User: The target is a bacterial general stress protein's FMN-binding split barrel domain: MKDRQTTFDRIRALVRGIQFAMLTTESPGGLRSRPMTTLSTDEDGDLWFFVSLRSDVAMEVSQNPHVNLAYSEPDEKKFVSITGRAMIVLDADRKKALWNPMARAWFGGPEDPDLGLIKVSVREAEYWDGVTNQMVSLFEPAMAGVH
The starting antibody Fv is: VH: QVQLPESGPRLVKPSETLSLTCSVSGESISNSNLEWTWIRQHPGKGLEWIGNIFANGKTHYSPSLKTRLTISIDTSKNQFYLRLNSATAADTAVYYCARSKFEIDPDSAFLLNMSVWGQGTTVTVSS VL: DIVMTQSPLSLPVTPGEPASISCRSSQSVQDSNGNIYLDWYLQKPGQSPQLLIYLASKRFSGVPDRFSGSGSGTYFTLKISRVEAEDVGVYYCMQNLYTDQTFGQGTKVEIK

Modelled complex:
Amino acid sequence: MKDRQTTFDRIRALVRGIQFAMLTTESPGGLRSRPMTTLSTDEDGDLWFFVSLRSDVAMEVSQNPHVNLAYSEPDEKKFVSITGRAMIVLDADRKKALWNPMARAWFGGPEDPDLGLIKVSVREAEYWDGVTNQMVSLFEPAMAGVH
Amino acid sequence: QVQLPESGPRLVKPSETLSLTCSVSGESISNSNLEWTWIRQHPGKGLEWIGNIFANGKTHYSPSLKTRLTISIDTSKNQFYLRLNSATAADTAVYYCARSKFEIDPDSAFLLNMSVWGQGTTVTVSS
Amino acid sequence: DIVMTQSPLSLPVTPGEPASISCRSSQSVQDSNGNIYLDWYLQKPGQSPQLLIYLASKRFSGVPDRFSGSGSGTYFTLKISRVEAEDVGVYYCMQNLYTDQTFGQGTKVEIK
């Protein structure tokens, strides 16, 4: 039986050390993707990102919350696809808590009026299984894992 | 080896503009994970952060100097610059340029802040 | 602005003995993941400053293991387990969590 917290722990382990996720959003012209740095995964399994509130990605997320996050580390054969719902978060305490020095390349500080957060709530997660040579869901029943 | 020699006039008259150049060798100033910084040190005093710039042109300035300060970058020359308007004797200092580097490790992103420094250049503001 | 306060401001030392320098920040320089954005620099006489310690406790490349950093929240310490004559100079702590980066006043370490 699969524990939801255990699944989130596996997601954290799989994406650890992968610098960028490709965040895919829906736009009027189709799907668009760009690199995003994962700030953290929290106890509820949500993934957090800084975003400029003036950016296309912020607009697209506000209009359609369905997103994909793709993590790729080819040298280690690590490939993760995360299906989720994104929302923009403006909470000042959360922005201050997640603030780190990498953000100063784009933002003046946690109080910058252009600074927003994207929270991605995970709906599905898949990883590359080198034994079966296919993407395997992390949310499927774990009957094979008992062995 | 990354090197950051500072250059510019060593004597500046009051009310004139203090202008310095940091010439970067050994790496590209266009690298987006690098932060370029000006620091100064008044005679017999401690270090003072002045401001910074990134390759994308984003700048941050010390609040005490913000109204007189411009930091700019020229990626084609691999240089960044300090301009301090309306100089006074209080601006007499050794001026350093420095480089910070953002790195990613398996557990977290981190910053090697001001891990490379220039040799410093003394600027005297005197009539 | 975050104010960084060092103590002592002057530290006469005897080679071979330990030394300790403290740094206090007016507010936390630690993020919610536990990363502590506190550096230590040494400026030897007539030289540019050099990075010694980053993330409060990590030694920069080439720094001898007699240097160690510790602390959390608002209180930080740099220790030299056995002072050598080459360790004289001015030591600065610095916070770099926020954009307005700030140095401590400096601690002058000199042979007594």
């Amino acid at each position: 039986m699969k524990d939801r917290q255990t699944t989130f722990d596996r997601i954290r382990a799989l994406v650890r050390g992968i610098q960028f996720a490709m965040l895919t959003t829906e736009s009027p012209g189709g799907l668009r993707s760009r690199p995003m740095t994962t700030l953290s995964t929290d106890e509820d399994g949500d993934l957090w990102f800084f975003v400029s509130l003036r950016s296309d990605v912020a607009m697209e997320v506000s209009q359609n919350p369905h997103v994909n996050l793709a993590y790729s580390e080819p040298d280690e054969k690590k490939f993760v696809s995360i299906t989720g719902r994104a929302m923009i978060v403006l909470d000042a305490d959360r922005k201050k808590a997640l603030w780190n020095p990498m953000a100063r390349a784009w933002f003046g500080g946690p109080e910058d009026p252009d600074l927003g957060l994207i929270k991605v709530s995970v709906r599905e997660a898949e990883y590359w299984d080198g034994v079966t040579n296919q993407m395997v869901s992390l949310f499927e029943p774990a009957m094979a894992g008992v062995h | 080896q990354v090197q950051l020699p500072e250059s510019g006039p060593r004597l500046v008259k009051p009310s004139e503009t203090l202008s310095l150049t940091c010439s970067v060798s050994g790496e590209s100033i266009s690298n987006s994970n690098l932060e370029w910084t000006w620091i100064r040190q008044h005679p017999g005093k401690g270090l003072e952060w002045i401001g910074n710039i990134f390759a994308n042109g984003k700048t941050h300035y010390s609040p005490s100097l913000k109204t007189r300060l411009t930091i700019s970058i020229d990626t084609s020359k691999n240089q960044f610059y300090l301009r301090l308007n309306s100089a006074t004797a209080a601006d007499t200092a050794v001026y350093y340029c420095a480089r910070s580097k953002f790195e990613i490790d398996p557990d977290s992103a981190f910053l090697l802040n001001m891990s490379v420094w220039g040799q410093g250049t003394t600027v005297t503001v005197s009539s | 602005d975050i104010v960084m306060t060092q103590s002592p401001l002057s530290l006469p030392v005897t080679p071979g003995e330990p030394a300790s320098i403290s740094c206090r920040s007016s507010q936390s320089v630690q993020d919610s993941n536990g990363n502590i954005y506190l550096d230590w620099y040494l400026q030897k006489p007539g030289q540019s400053p050099q990075l010694l310690i980053y993330l409060a406790s990590k030694r920069f490349s080439g720094v001898p293991d007699r240097f160690s950093g510790s602390g959390s929240g608002t209180y930080f310490t740099l220790k030299i387990s056995r002072v050598e004559a080459e360790d004289v100079g001015v030591y600065y702590c610095m916070q770099n969590l926020y954009t307005d980066q700030t140095f401590g006043q400096g601690t002058k370490v000199e042979i007594k």
Where do they meet?

Model: Mostly along target residues 96–110, a stretch of helix and loop. Target R104 forms a salt bridge with heavy-chain E35, while target P101 and M102 lie against CDR-H3. Numbering is sequential along each chain. All structures and outcomes here come from computation, and none from experiment.

User: What happens with heavy-chain D105E plus light-chain D31E and Y98K?

Model: D105 grazes target G17, D31 grazes target A97, W99 and N100, and Y98, in CDR-L3, rests on target W99 and P110. The variant is a poorer predicted binder than the start. E31 meets N100, but E105 and K98 hold no lasting contact. Lysine probably cannot replace a ring's flat surface there.

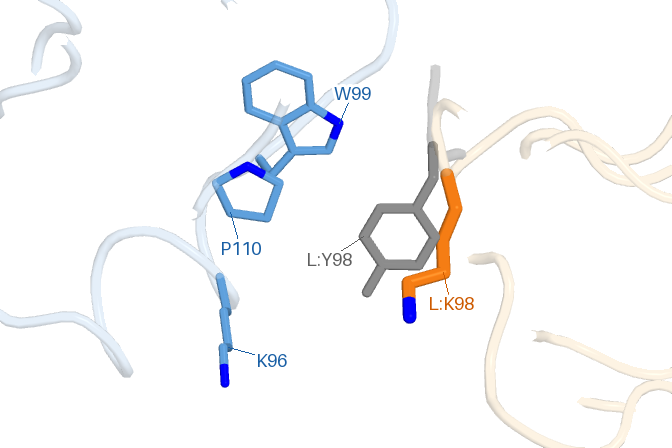
Light-chain Y98K near target K96, W99 and P110, with the old side chain gray, the new orange and the target blue. These views use one predicted model apiece and draw its polar contacts as dashes; the discussion ignores those that don't recur across predictions.

User: Heavy-chain I104A with light-chain Y37V?

Model: I104, in CDR-H3, touches target Q19 and M102; Y37, in CDR-L1, covers target P101. Predicted binding is about unchanged. A104 loses its contacts, but V37 keeps P101, and heavy-chain F110 and L112 replace L111 there, perhaps compensating.

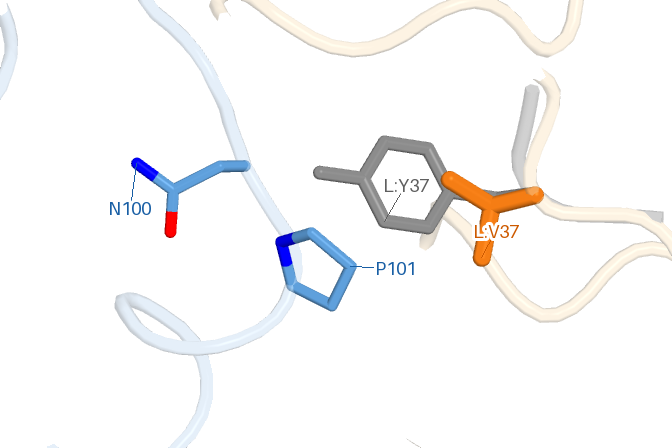
Light-chain Y37V near target N100 and P101.

User: Heavy-chain F54L with light-chain D31Y?

Model: F54, in CDR-H2, lies against target R104 and A105, while D31 sits at the interface's edge. The pair is expected to hurt badly. No reliable pose emerges, so the cause is unclear.

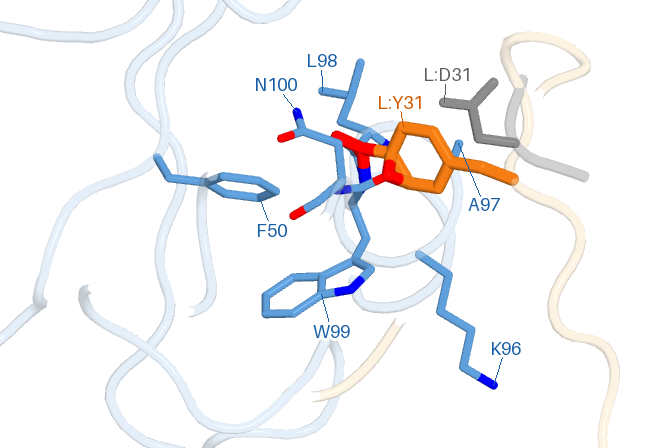
Light-chain D31Y with target F50 and K96 through N100.

User: What about heavy-chain F54E with light-chain Y37N and L97P?

Model: Besides the F54 and Y37 contacts, this involves L97, which touches target W99, N100 and P101 and hydrogen-bonds to W99 through its backbone. This is a far poorer predicted binder, with no dependable pose. Losing two rings while proline constrains CDR-L3 may be too much.

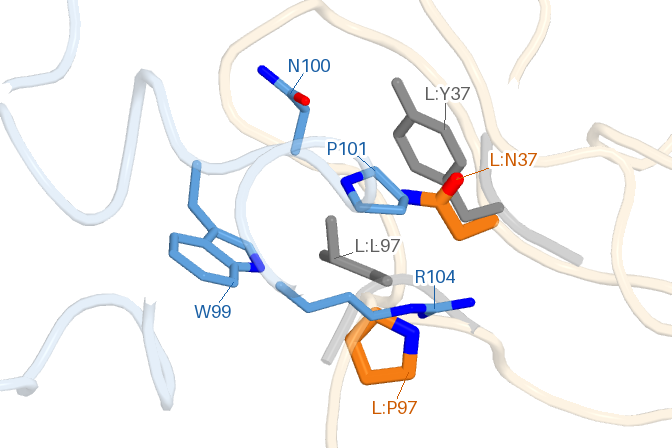
Light-chain L97P and Y37N laid onto the earlier pose, near target W99, N100, P101 and R104.

User: Heavy-chain F54T with light-chain N96W?

Model: F54 touches target R104, and the backbone of N96, in CDR-L3, hydrogen-bonds to it. The prediction hardly moves. T54 touches only target A105, and W96 settles on target P101 and M102 as several CDR-H3 contacts disappear. The new ring may offset those losses.

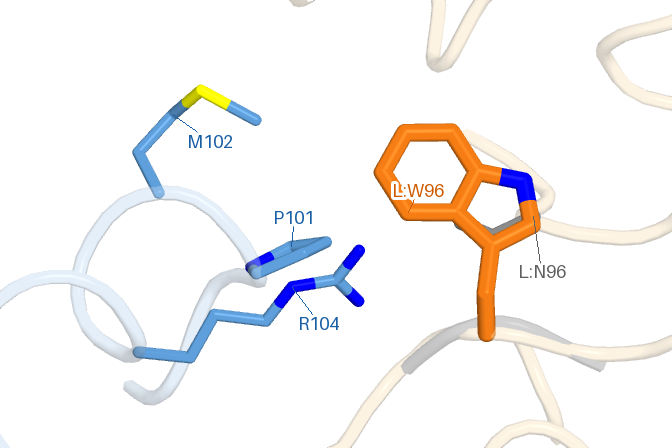
Light-chain N96W near target P101, M102 and R104.

User: And light-chain Y37M with N96I?

Model: The original residues contact target P101 and R104, respectively. These edits are expected to hurt. Both contacts survive and others appear, though heavy-chain L111 leaves P101. The contacts do not explain the decline.

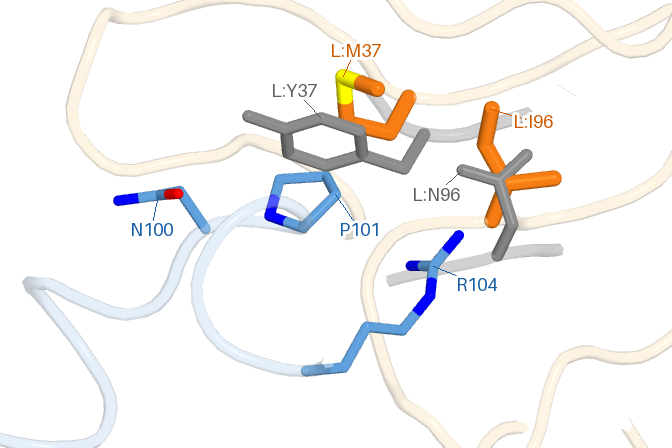
Light-chain N96I and Y37M near target N100, P101 and R104.

User: Heavy-chain F110W with light-chain S32Y and Q101L?

Model: F110, in CDR-H3, has no lasting contact; S32, in CDR-L1, brushes target A97 and L98; Q101 brushes target R104. The variant is a better predicted binder and becomes the running best. W110 reaches target Q19, N100 and M102. Y32 lies against target L39, S40 and L98 and hydrogen-bonds to the L39 backbone. L101 stays marginal, while light-chain N96 and L97 add hydrogen bonds to R104. The larger rings plausibly cover unused surface, though no edit is isolated.

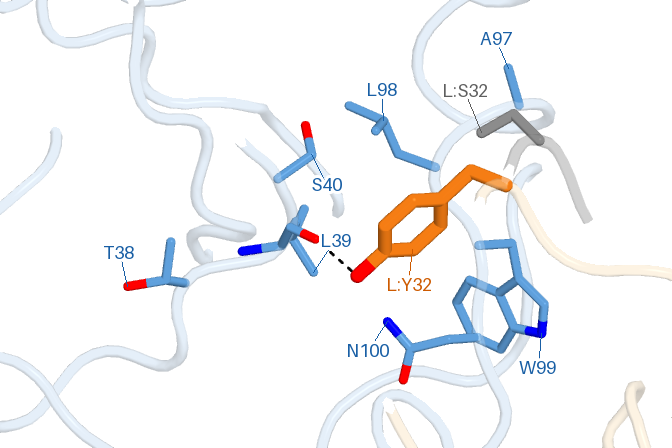
Light-chain S32Y with target T38 through S40 and A97 through N100.

User: From there, heavy-chain F54N with light-chain Y32F and Y37K?

Model: F54 touches target R104 and A105, Y32 bonds to target L39, and Y37 covers target P101. Together the edits are expected to hurt severely, and the pose becomes uncertain. Phenylalanine lacks tyrosine's hydroxyl and lysine puts charge beside a proline, but either explanation is conjecture.

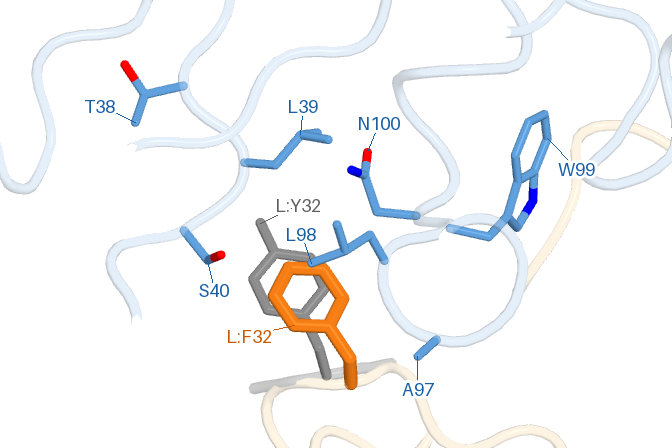
Light-chain Y32F laid onto the earlier pose, near target T38 through S40 and A97 through N100.

User: Heavy-chain F54S with light-chain T99S?

Model: Like F54, T99 in CDR-L3 touches target R104; it also hydrogen-bonds to the target G108 backbone. The result is a poorer predicted binder than the running best. S99 keeps that bond, but S54 touches only target A105. Two small serines probably bury less surface.

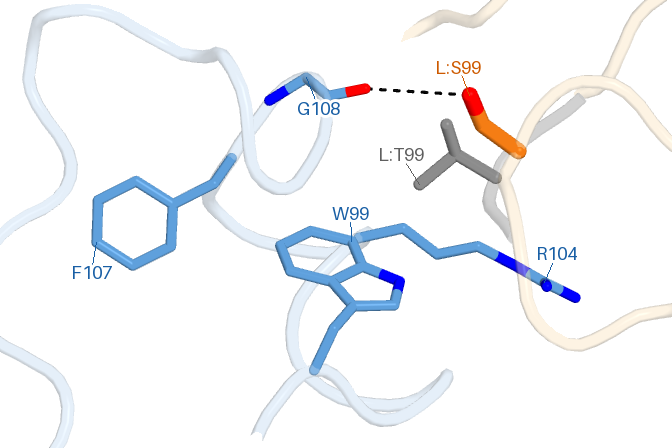
Light-chain T99S near target W99, R104, F107 and G108.

User: Heavy-chain E35D with light-chain Y37G?

Model: E35, in CDR-H1, pairs with target R104, and Y37 covers target P101. This is a much poorer predicted binder, lacking a trustworthy pose. The shorter aspartate may not reach the arginine, and glycine offers the proline no side chain; either could matter.

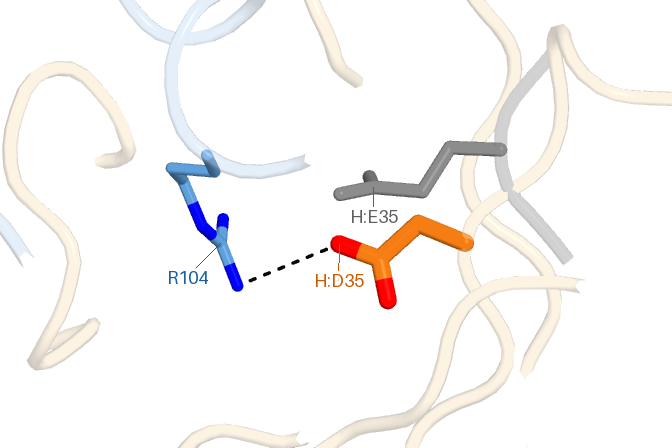
Heavy-chain E35D beside target R104.

User: Heavy-chain G57R and L112V?

Model: G57, in CDR-H2, makes no lasting contact, and L112, in CDR-H3, touches target P101. The pair is expected to help, and both edits enter the running best. V112 keeps P101 and R57 finds no stable partner, so the contacts leave the gain unexplained.

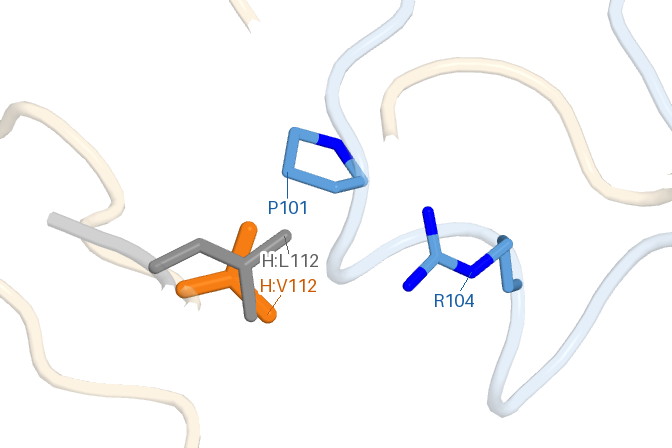
Heavy-chain L112V near target P101 and R104.

User: Heavy-chain N56Y with light-chain L97F?

Model: N56, in CDR-H2, hydrogen-bonds to the target A105 backbone, and L97's backbone bonds to target W99 and R104. The variant is a poorer predicted binder. Y56 loses its contact, F97 loses the R104 bond, and heavy-chain W110 leaves target P101. Despite new contacts from heavy-chain R57 and K58, bulk here seems to disturb the fit.

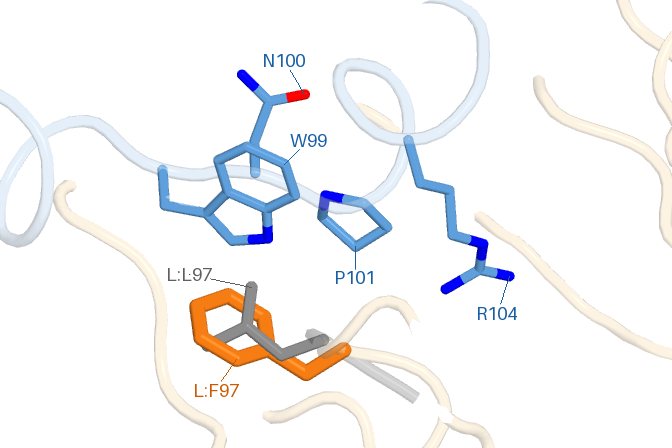
Light-chain L97F near target W99, N100, P101 and R104.

User: Heavy-chain N33Y with light-chain T99Y?

Model: N33, in CDR-H1, skims target Q19 and M102, while T99 bonds to target G108. The edits are expected neither to help nor to hurt. Y33 hydrogen-bonds to Q19 and touches M102; Y99 lies against G108 without the bond, and heavy-chain P106 loses a bond to target R16. Gains and losses may cancel.

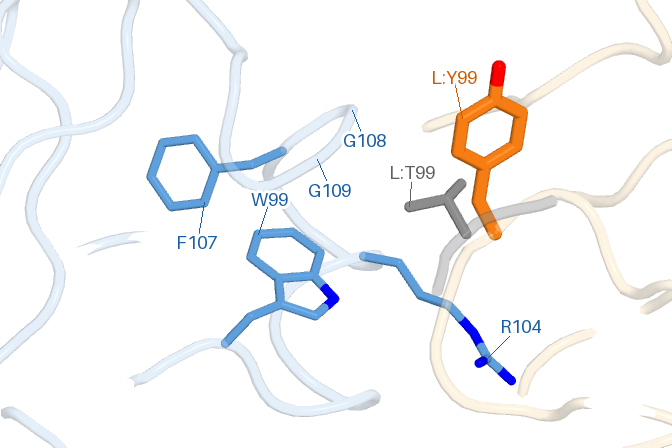
Light-chain T99Y near target W99, R104 and F107 through G109.

User: Heavy-chain S32G and I104W?

Model: S32, in CDR-H1, grazes target M102, and I104 touches target Q19. This variant is a better predicted binder, making it the running best. G32 stays marginal and W104 keeps Q19. Light-chain Y32 engages target L39, although heavy-chain P106 loses its bond to target R16. Tryptophan may cover Q19 more fully, or glycine may ease the loop.

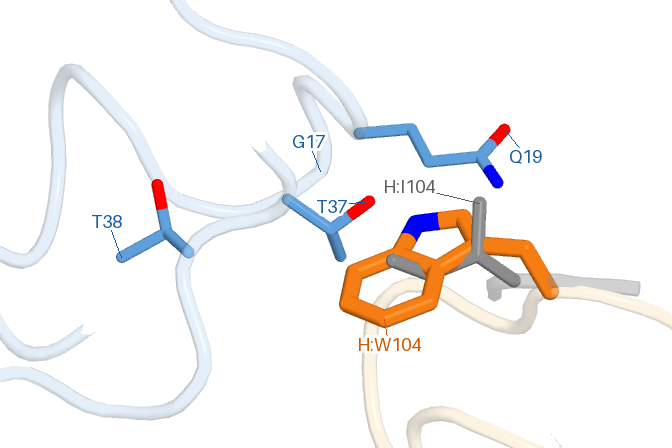
Heavy-chain I104W near target G17, Q19, T37 and T38.

User: Light-chain Q30V and D100P?

Model: These CDR-L1 and CDR-L3 residues have no lasting hold on the target. Predicted binding stays level. Neither replacement makes contact, and the extra packing by heavy-chain H60 and light-chain L101 apparently adds little.

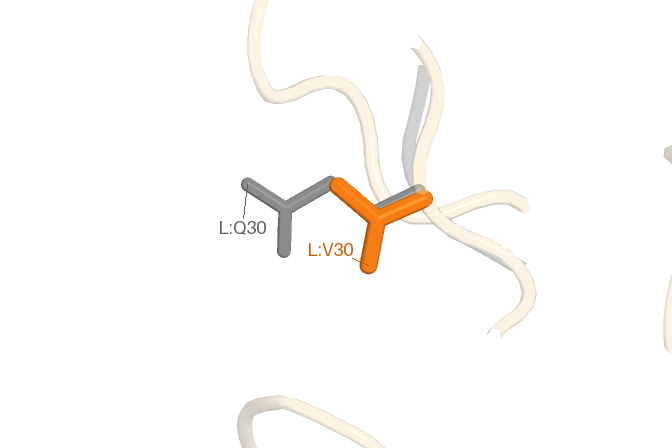
Light-chain Q30V, with no target residue close enough to draw.

User: Heavy-chain N113A with light-chain K58R?

Model: Neither N113 in CDR-H3 nor K58 in CDR-L2 engages the target. No real change is expected. The replacements also stay clear of it, which probably explains why.

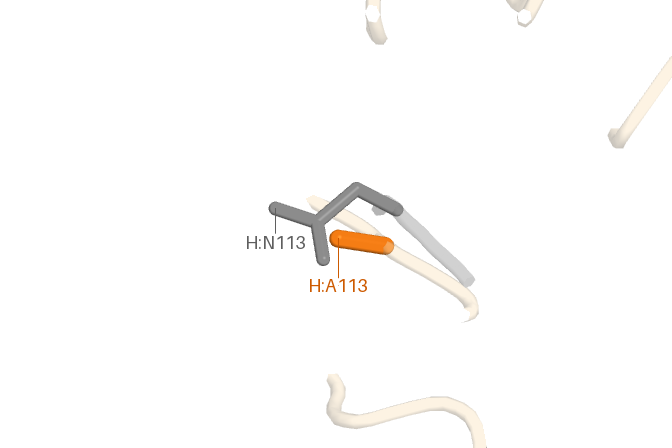
Heavy-chain N113A, with no target residue close enough to draw.

User: Heavy-chain W110V with light-chain T99Y?

Model: W110 spans target N100, P101 and M102, and T99 bonds to target G108. The variant is a far poorer predicted binder. V110 loses all those contacts, Y99 only rests on G108, and hydrogen bonds to target K96 and R104 vanish. Since T99Y appears in an earlier neutral variant, losing the tryptophan is the likelier cause.

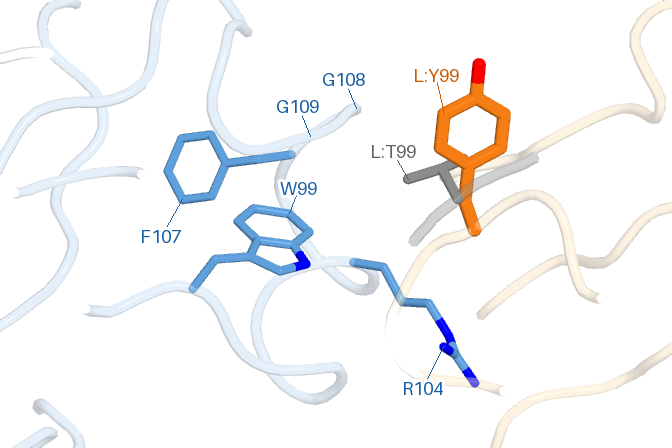
Light-chain T99Y near target W99, R104 and F107 through G109.

User: Which design is best overall?

Model: The one carrying heavy-chain S32G, G57R, I104W, F110W and L112V with light-chain S32Y and Q101L. It is a far better predicted binder than the start, with a confidently modelled interface: VH: QVQLPESGPRLVKPSETLSLTCSVSGESISNGNLEWTWIRQHPGKGLEWIGNIFANRKTHYSPSLKTRLTISIDTSKNQFYLRLNSATAADTAVYYCARSKFEWDPDSAWLVNMSVWGQGTTVTVSS VL: DIVMTQSPLSLPVTPGEPASISCRSSQSVQDYNGNIYLDWYLQKPGQSPQLLIYLASKRFSGVPDRFSGSGSGTYFTLKISRVEAEDVGVYYCMQNLYTDLTFGQGTKVEIK

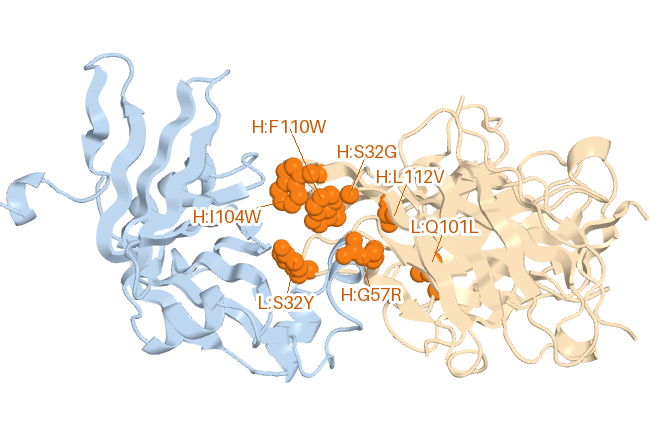
The final complex, with the target pale blue, the binder pale orange and side chains differing from the start as orange spheres.

User: What does this target want from a binder?

Model: The predictions favor nonpolar cover over target P101 and M102, supplied by heavy-chain F102, W110 and V112 and light-chain Y37. Around target R104 they favor heavy-chain E35 for charge, F54 for packing and light-chain N96 and L97 for hydrogen bonds. The target's exposed backbone suits polar partners: heavy-chain N56 at A105, light-chain T99 at G108 and light-chain Y32 at L39. At the edges, rings suit target W99 and Q19, through light-chain Y98 and heavy-chain W104.

The predictions argue against shrinking heavy-chain E35 or W110, adding bulk at heavy-chain N56 and light-chain L97, or putting polar residues or glycine at light-chain 37. Replacing heavy-chain F54 never accompanies a gain. Because every variant combines edits, these position-by-position preferences remain inferences.